The target is the Activator of Hsp90 ATPase homologue 1/2-like C-terminal domain-containing protein from a Flavobacteriales bacterium.

Target sequence: MASIDHMYHIDAPIEKIYKAITSIEGLKDWWTKGAAGKSEVGGKITFSFADEAMCVMNVHSKENNKSLSWICVDGPEDWIGTELSFELTPISGKIRVSFTHAGWKEQNDFFANCNFSWGKYLQSLRLLCETGKGAPYSD

Starting nanobody, numbered sequentially along the chain: QVQLQESGGGLVQPGGSLRLSCAASGSISSTNIVGWYRQAPGKQREPVAISYSDGETAYAEPVKGRFTISRDNAQNKVYLQMNSLKPEDTAVYYCWLWDRRTKKLSWGQGTQVTVSS

In silico complex, binder last:
Amino acid sequence: MASIDHMYHIDAPIEKIYKAITSIEGLKDWWTKGAAGKSEVGGKITFSFADEAMCVMNVHSKENNKSLSWICVDGPEDWIGTELSFELTPISGKIRVSFTHAGWKEQNDFFANCNFSWGKYLQSLRLLCETGKGAPYSD
Amino acid sequence: QVQLQESGGGLVQPGGSLRLSCAASGSISSTNIVGWYRQAPGKQREPVAISYSDGETAYAEPVKGRFTISRDNAQNKVYLQMNSLKPEDTAVYYCWLWDRRTKKLSWGQGTQVTVSS
Repeated sequence: MASIDHMYHIDAPIEKIYKAITSIEGLKDWWTKGAAGKSEVGGKITFSFADEAMCVMNVHSKENNKSLSWICVDGPEDWIGTELSFELTPISGKIRVSFTHAGWKEQNDFFANCNFSWGKYLQSLRLLCETGKGAPYSD
Repeated sequence: QVQLQESGGGLVQPGGSLRLSCAASGSISSTNIVGWYRQAPGKQREPVAISYSDGETAYAEPVKGRFTISRDNAQNKVYLQMNSLKPEDTAVYYCWLWDRRTKKLSWGQGTQVTVSS
């Protein structure tokens, strides 16, 4: 089992970052306007990317201003059963963000492409939190 | 691959109602996820309503309480009841289907809804 891992820092209040990753409106502003669903634990969130892709996440756990995890329950075959998680830690006046997409069966070309794409959208999250304007998926 | 055809769009005054229908060429079985998206002029497509395989539904915030998705699996149809329509609801509305077995996404051709006095 392999994971995609990203660690970086965001210069914004932890509450703002947490809201951006845990609310449908936040997800629409940094990842995809195609986000819809229920963001409480046990809820499902559907993410669509125009005609190209779709995934459904079950909200597995949340800890206020600390962490979030999703389990992918539908979407690309390689994503099904994987866990996506964020952990937020105050460090030296900024917030350390650890992102993990764990449970990949293999490190294939799709894994590598997703690794690159996660870097792009995690930067979109930083832009949203620091400037008020993200760069979500657009077709 | 399932083909989808929307109907029921048109011109309506603010505060009015429309019911959109989507006919599928194949099964809208309990294993499929179905829904409605819309695309306003100059905007990206955005989700409106989703009907999950387990019967749960979800709605975009601007339409909660006004729109209702339903489906008739026996007739292979999906519906969107739209009440209390606003000018901001003006868009092309697309039916879509996610086939959980084949991992294929299907879209309809779209139907125009125009809310204007």

All structures and effects here come from computational predictions assessed at the binding interface, not from measurements.

According to the structural model, asparagine in place of Trp98 sharply decreases binding to the target. In the starting nanobody, this CDR3 tryptophan lies against the target's Met54 and Gly75 and hydrogen bonds to its Asp74. With asparagine, the binder cannot be placed reliably. Asparagine can still donate hydrogen bonds, so the loss probably reflects the reach and broad surface of the indole ring.

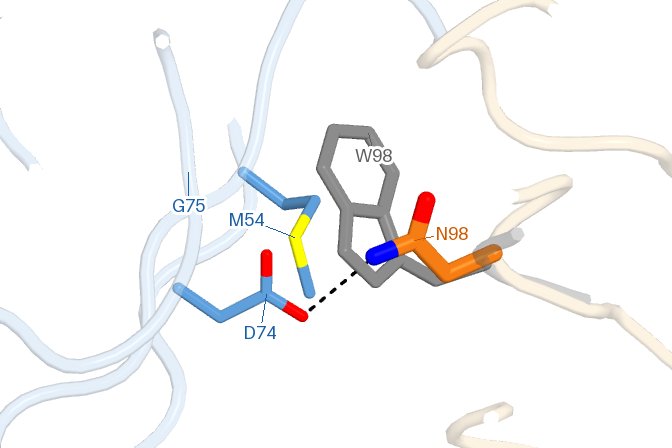
Asparagine (new, orange) in place of Trp98 (old, gray), with the target's Met54, Asp74 and Gly75 in blue. Here and below, any dashes link polar atoms that lie close in one sampled model; the description keeps to bonds found in a majority of the models.

With isoleucine in place of Thr57, the interface is predicted to bind better. This CDR2 residue hydrogen bonds to the target's Lys38 through its backbone both before and after the swap, so the threonine hydroxyl appears dispensable. Elsewhere, the binder's framework Gln44 gains a hydrogen bond to the backbone of the target's Tyr137. Local contacts do not explain the improvement. This variant becomes the parent sequence, on which further swaps are made.

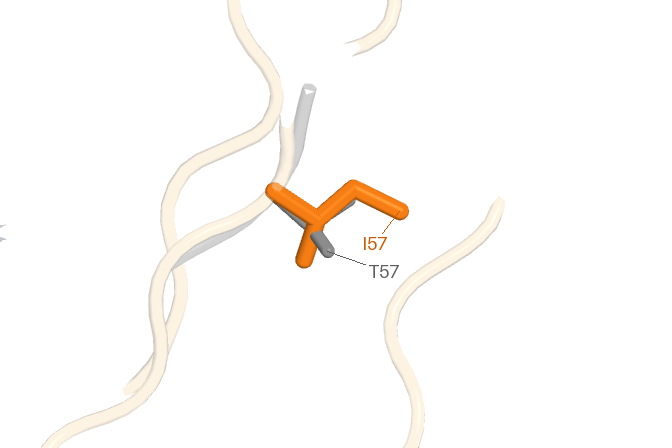
Isoleucine in place of Thr57, with no target residue near enough to be drawn.

Serine in place of Ile50 is thought to leave the binder far less able to bind the target. The CDR2 isoleucine rests against Thr46, on one of the target's strands, whereas the serine variant has no dependable modelled position. A small polar side chain likely fails to fill the space that the branched hydrocarbon occupies. The parent sequence keeps Ile50.

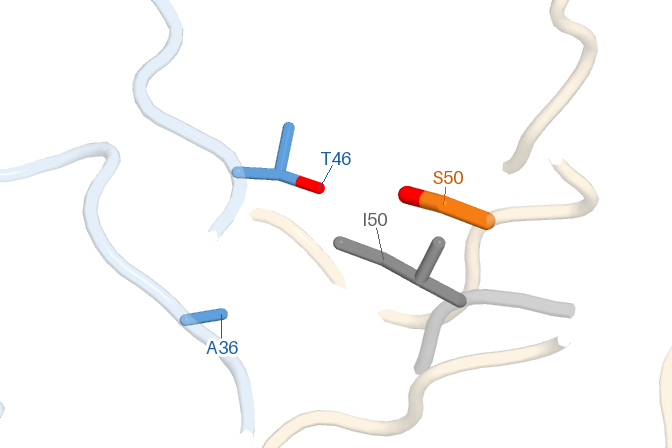
Serine in place of Ile50, beside the target's Ala36 and Thr46.

Tyrosine in place of Trp96 pushes predicted binding steeply downward. In the parent sequence, this CDR3 tryptophan touches the target's Met54, whose flexible, sulfur-containing side chain is a good partner for aromatic rings. The variant's placement is too uncertain to read contacts from. Being aromatic seems insufficient here, perhaps because tyrosine offers a smaller ring and ends in a polar hydroxyl. Trp96 stays.

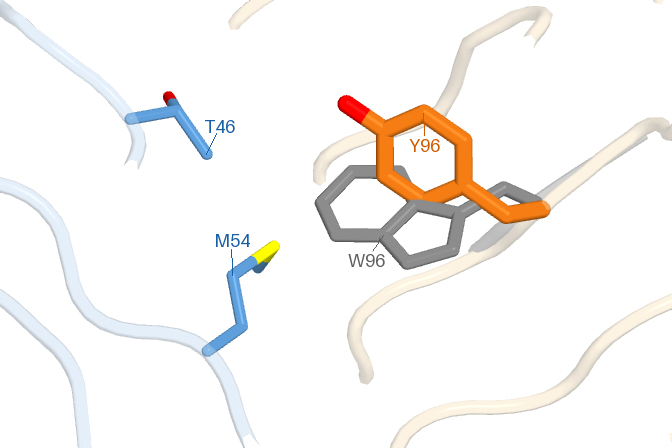
Tyrosine in place of Trp96, with the target's Thr46 and Met54.

With threonine in place of Lys103, the binder is expected to grip the target much more loosely than the parent sequence does. The CDR3 lysine only grazes the target's Asp74, Gly75, Glu77 and Ile80, and threonine makes no consistent contact. Farther off, the binder's Gln44 loses its hydrogen bond to the target's Tyr137, and the binder's Glu46 loses a salt bridge to the target's Lys28. A long, positive side chain may matter beside this acidic patch even when direct contact is light. Lys103 is retained.

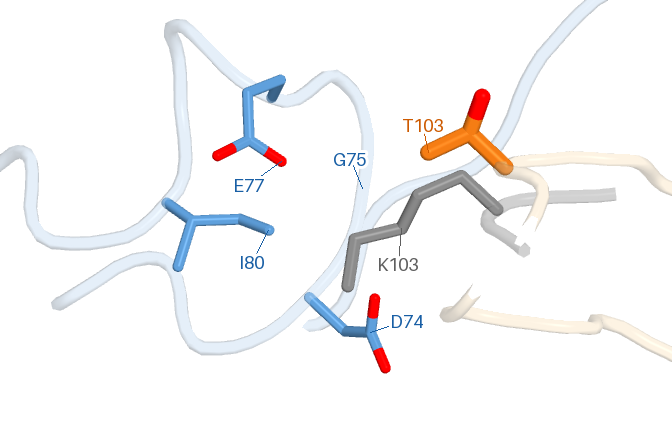
Threonine in place of Lys103, near the target's Asp74, Gly75, Glu77 and Ile80.

In the variant with isoleucine in place of Arg100, the modelled interaction is greatly weakened. The CDR3 arginine both lies against the target's Asp74 and forms a salt bridge with it. Isoleucine still touches that aspartate but cannot pair with its charge, and the hydrogen bond from the binder's Gln44 to the target's Tyr137 also disappears. Contact alone seems a poor substitute for charge pairing, and the swap is dropped.

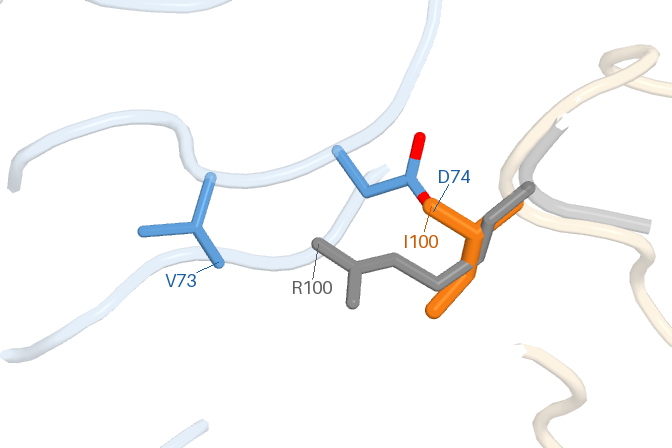
Isoleucine in place of Arg100, next to the target's Val73 and Asp74.

The structural model indicates that leucine in place of Arg100 greatly decreases binding. Leucine cannot reproduce the arginine's salt bridge to the target's Asp74, and this time no trustworthy arrangement of the complex emerges. Two differently branched hydrocarbons both fare badly, which suggests that the trouble is the missing charge or reach. The parent sequence keeps Arg100.

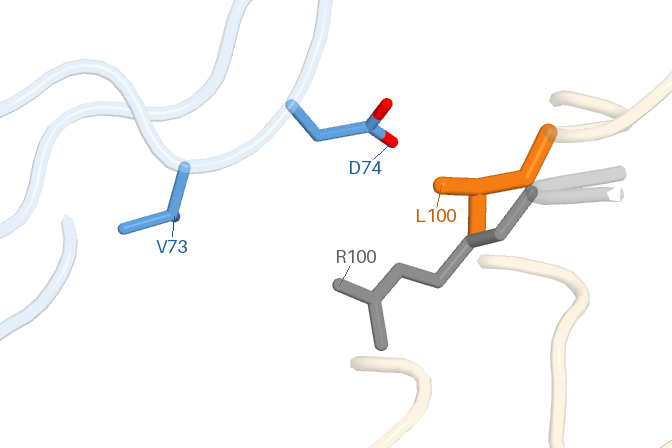
Leucine in place of Arg100, with the target's Val73 and Asp74.

For the variant with arginine in place of Tyr52, the computed interface binds far worse. This CDR2 tyrosine sits against the target's Lys44 and Val56 and hydrogen bonds to its Thr46. With arginine, the binder's position becomes uncertain. Arginine has length and hydrogen-bond donors, but it lacks the aromatic ring and would bring positive charge close to the target's Lys44. Either could contribute, and Tyr52 stays.

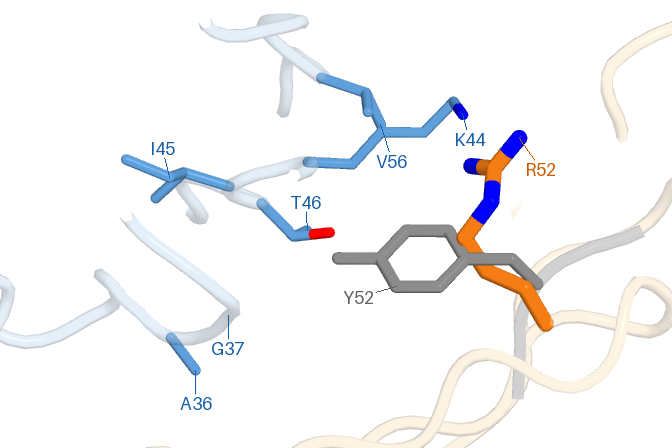
Arginine in place of Tyr52, among target residues including Lys44, Thr46 and Val56.

Serine in place of Trp98 is predicted to leave the binder much less able to bind. In the parent sequence, the tryptophan covers the target's Met54, Asp74 and Gly75 and hydrogen bonds to the aspartate. The serine variant yields no reliable complex. As with asparagine, a small polar group apparently cannot replace a ring that supplies nonpolar surface and a hydrogen bond together, so Trp98 remains.

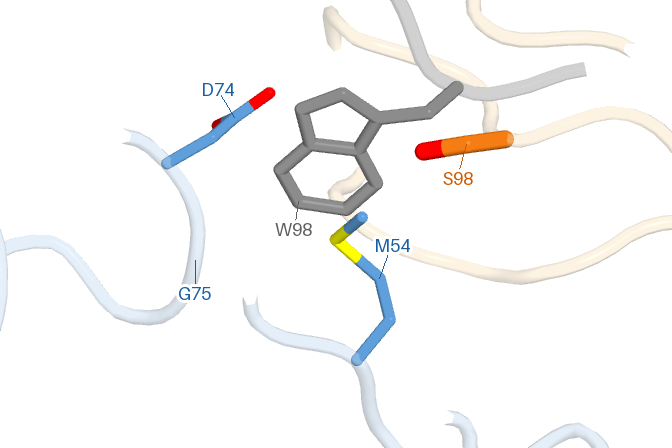
Serine in place of Trp98, facing the target's Met54, Asp74 and Gly75.

Glycine in place of Asp54 drives computed binding far downward. The CDR2 aspartate forms a salt bridge with the target's Lys44, while glycine has no lasting contact with the target. Losing that charge pair is the simplest explanation, although glycine may also make the loop more flexible. The swap is not carried forward.

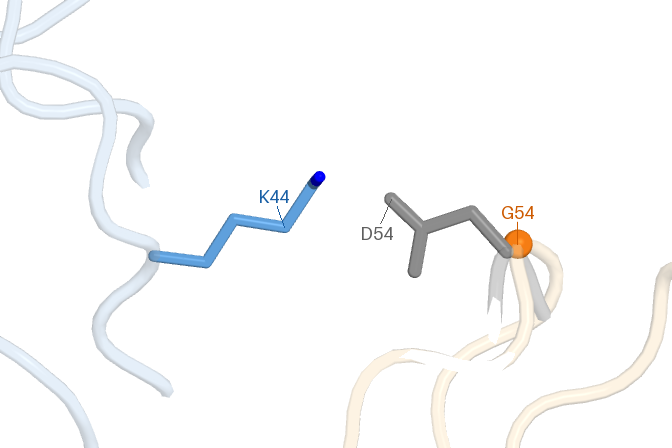
Glycine in place of Asp54, beside the target's Lys44.

Once it has tyrosine in place of Leu105, the binder is expected to hold the target far more loosely than the parent sequence does. The CDR3 leucine just brushes Ala50 and Asp51 in a loop of the target. With tyrosine, the model cannot settle on where the binder sits. Light contact need not mean spare room, and the long, rigid ring may crowd this loop. Leucine stays in the parent sequence.

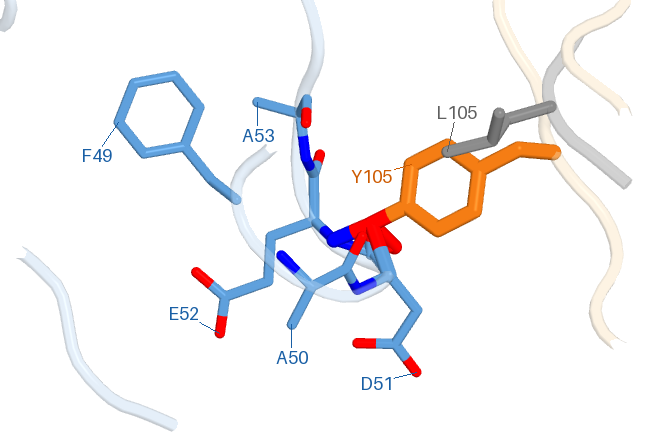
Tyrosine in place of Leu105, along the target's Phe49, Ala50, Asp51, Glu52 and Ala53.

With aspartate in place of Glu56, the predicted interaction is strengthened. The CDR2 glutamate forms a salt bridge with the target's Lys44. Aspartate keeps that pairing and also engages the target's Lys38. The charge is unchanged, so the gain plausibly comes from a shorter side chain holding its carboxylate within reach of both lysines. This variant, carrying Ile57 and Asp56, is the new parent sequence.

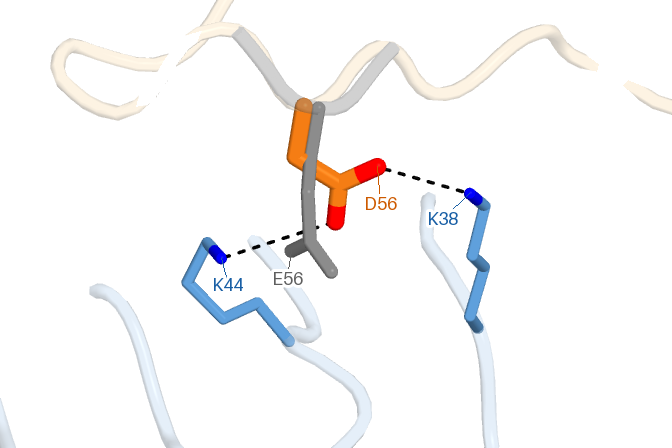
Aspartate in place of Glu56, with the target's Lys38 and Lys44.

According to the model, valine in place of Ile50 decreases binding by a wide margin. Isoleucine rests against the target's Thr46, which valine hardly reaches. The binder's Leu105 gains contact with the target's Asp51, but the binder's Trp107 loses a hydrogen bond to that aspartate, and its Glu46 loses the salt bridge to the target's Lys28. Taken with the serine result, this suggests that size matters here, down to a single carbon. Ile50 is kept.

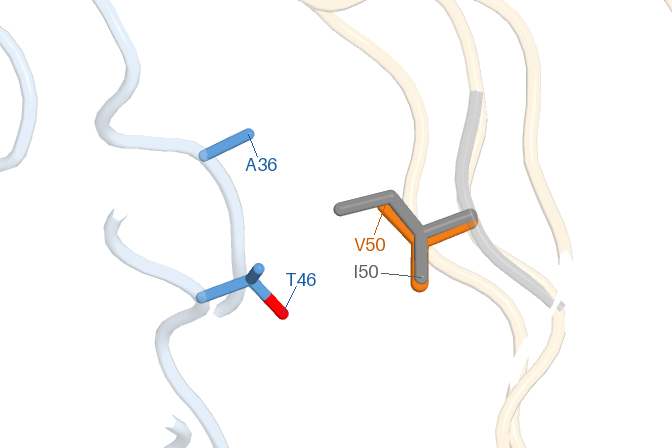
Valine in place of Ile50, near the target's Ala36 and Thr46.

With lysine in place of Tyr52, the interface is predicted to bind much worse. The variant has no credible placement, so nothing can be seen to replace tyrosine's contacts with the target's Lys44, Val56 and Thr46. Like arginine, lysine trades a flat ring for a flexible, positive chain, probably a poor match beside a lysine of the target. The parent sequence is unchanged.

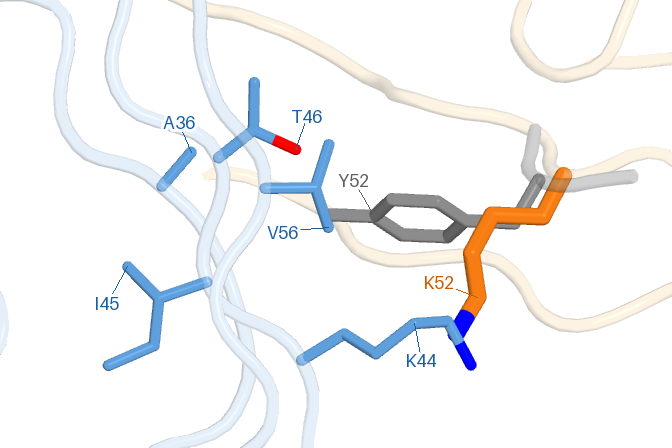
Lysine in place of Tyr52, overlaid on the parent sequence's pose, with target residues including Lys44, Thr46 and Val56.

Isoleucine in place of Leu105 is thought to leave the binder better able to bind the target. Leucine now only skims the target's Ala50, Ala53 and Met54, whereas isoleucine settles against its Asp51, Ala53 and Met54. The binder's Lys103 also gains a salt bridge to the target's Asp74. In exchange, the binder's Ile50 loses contact with the target's Thr46, and its Trp107 loses the hydrogen bond to the target's Asp51. Branching nearer the backbone seems to improve the fit without the bulk of tyrosine. Ile105 joins the parent sequence.

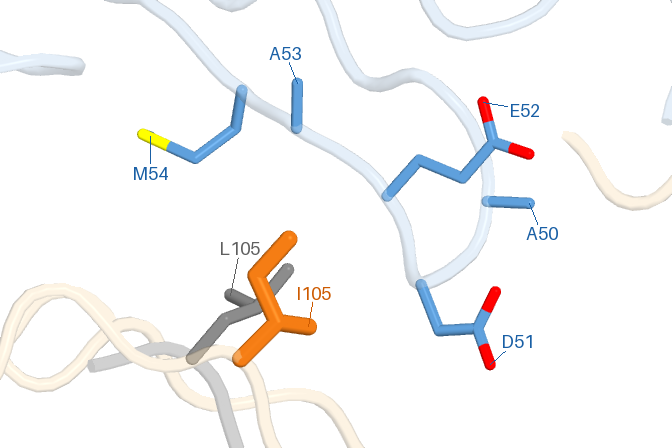
Isoleucine in place of Leu105, along the target's Ala50, Asp51, Glu52, Ala53 and Met54.

Serine in place of Tyr52 sends expected binding sharply downward. In the current parent sequence, tyrosine lies against the target's Lys44 and Val56 and hydrogen bonds to both the side chain and backbone of its Thr46. The serine variant cannot be positioned with confidence. Serine keeps a hydroxyl and adds no charge, so the ring itself appears necessary, both as a contact surface and to carry the hydroxyl outward. The swap is discarded.

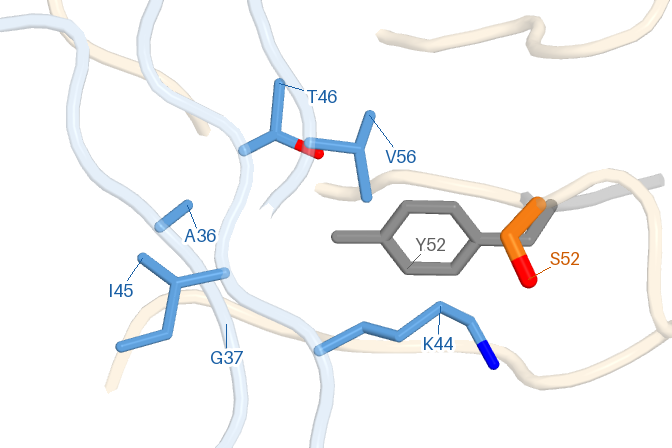
Serine in place of Tyr52, overlaid on the parent sequence's pose, with target residues including Lys44, Thr46 and Val56.

With tryptophan in place of Tyr52, the binder is predicted to grip the target more loosely than the parent sequence does. Tryptophan keeps the contact with the target's Lys44 and a hydrogen bond to its Thr46, and newly touches its Gly37. It gives up the target's Val56 and the hydrogen bond to the Thr46 backbone. The drop is milder than with arginine, lysine or serine, suggesting that an aromatic ring does part of the job and tyrosine's geometry the rest. Tyr52 is retained.

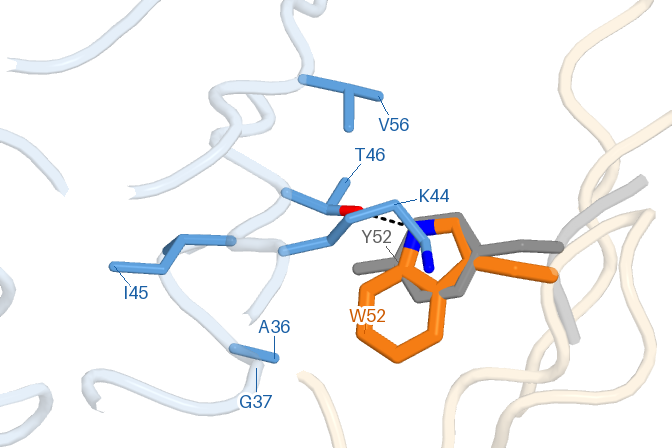
Tryptophan in place of Tyr52, among target residues including Gly37, Lys44, Thr46 and Val56.

The best design overall has aspartate in place of Glu56, isoleucine in place of Thr57 and isoleucine in place of Leu105. It is predicted to bind far better than the starting nanobody, with a confidently modelled interface.

Final sequence: QVQLQESGGGLVQPGGSLRLSCAASGSISSTNIVGWYRQAPGKQREPVAISYSDGDIAYAEPVKGRFTISRDNAQNKVYLQMNSLKPEDTAVYYCWLWDRRTKKISWGQGTQVTVSS

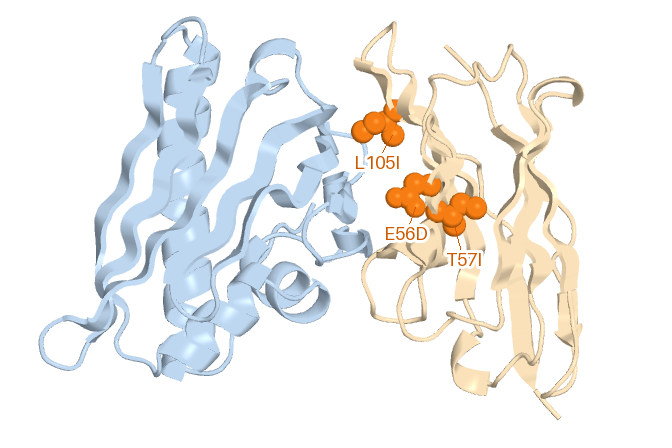
The final complex, with the target pale blue, the binder pale orange and the side chains that differ from the start as orange spheres.

Against this target, the predictions favor aromatic rings at the center of the interface, flanked by complementary charges. The binder's Tyr52 serves the target's Lys44, Thr46 and Val56, while its Trp96 and Trp98 meet the target's Met54, with Trp98 also hydrogen bonding to Asp74. Facing the target's Lys38 and Lys44, acidic residues are preferred at binder positions 54 and 56, with the shorter aspartate at 56. Near the target's Asp74 and Glu77, long basic residues are preferred at binder positions 100 and 103, although Arg100 is not among the final model's contacts.

Isoleucine is favored at binder position 105, against the target's Asp51, Ala53 and Met54, and at 57, where the contact runs through the backbone. It also beats smaller residues at 50, though that contact fades in the final model. The binder's framework completes the interface with Tyr37, Gln44, Glu46, Pro47 and Trp107, as does Ala58 in CDR2, and no variant tests these.

The predictions argue against shrinking either CDR3 tryptophan or Ile50, removing the charges at binder positions 54, 100 or 103, replacing Tyr52, especially with a basic or small residue, and putting a bulky ring at 105. Even similar side chains can differ greatly here, so shape deserves as much attention as chemical class.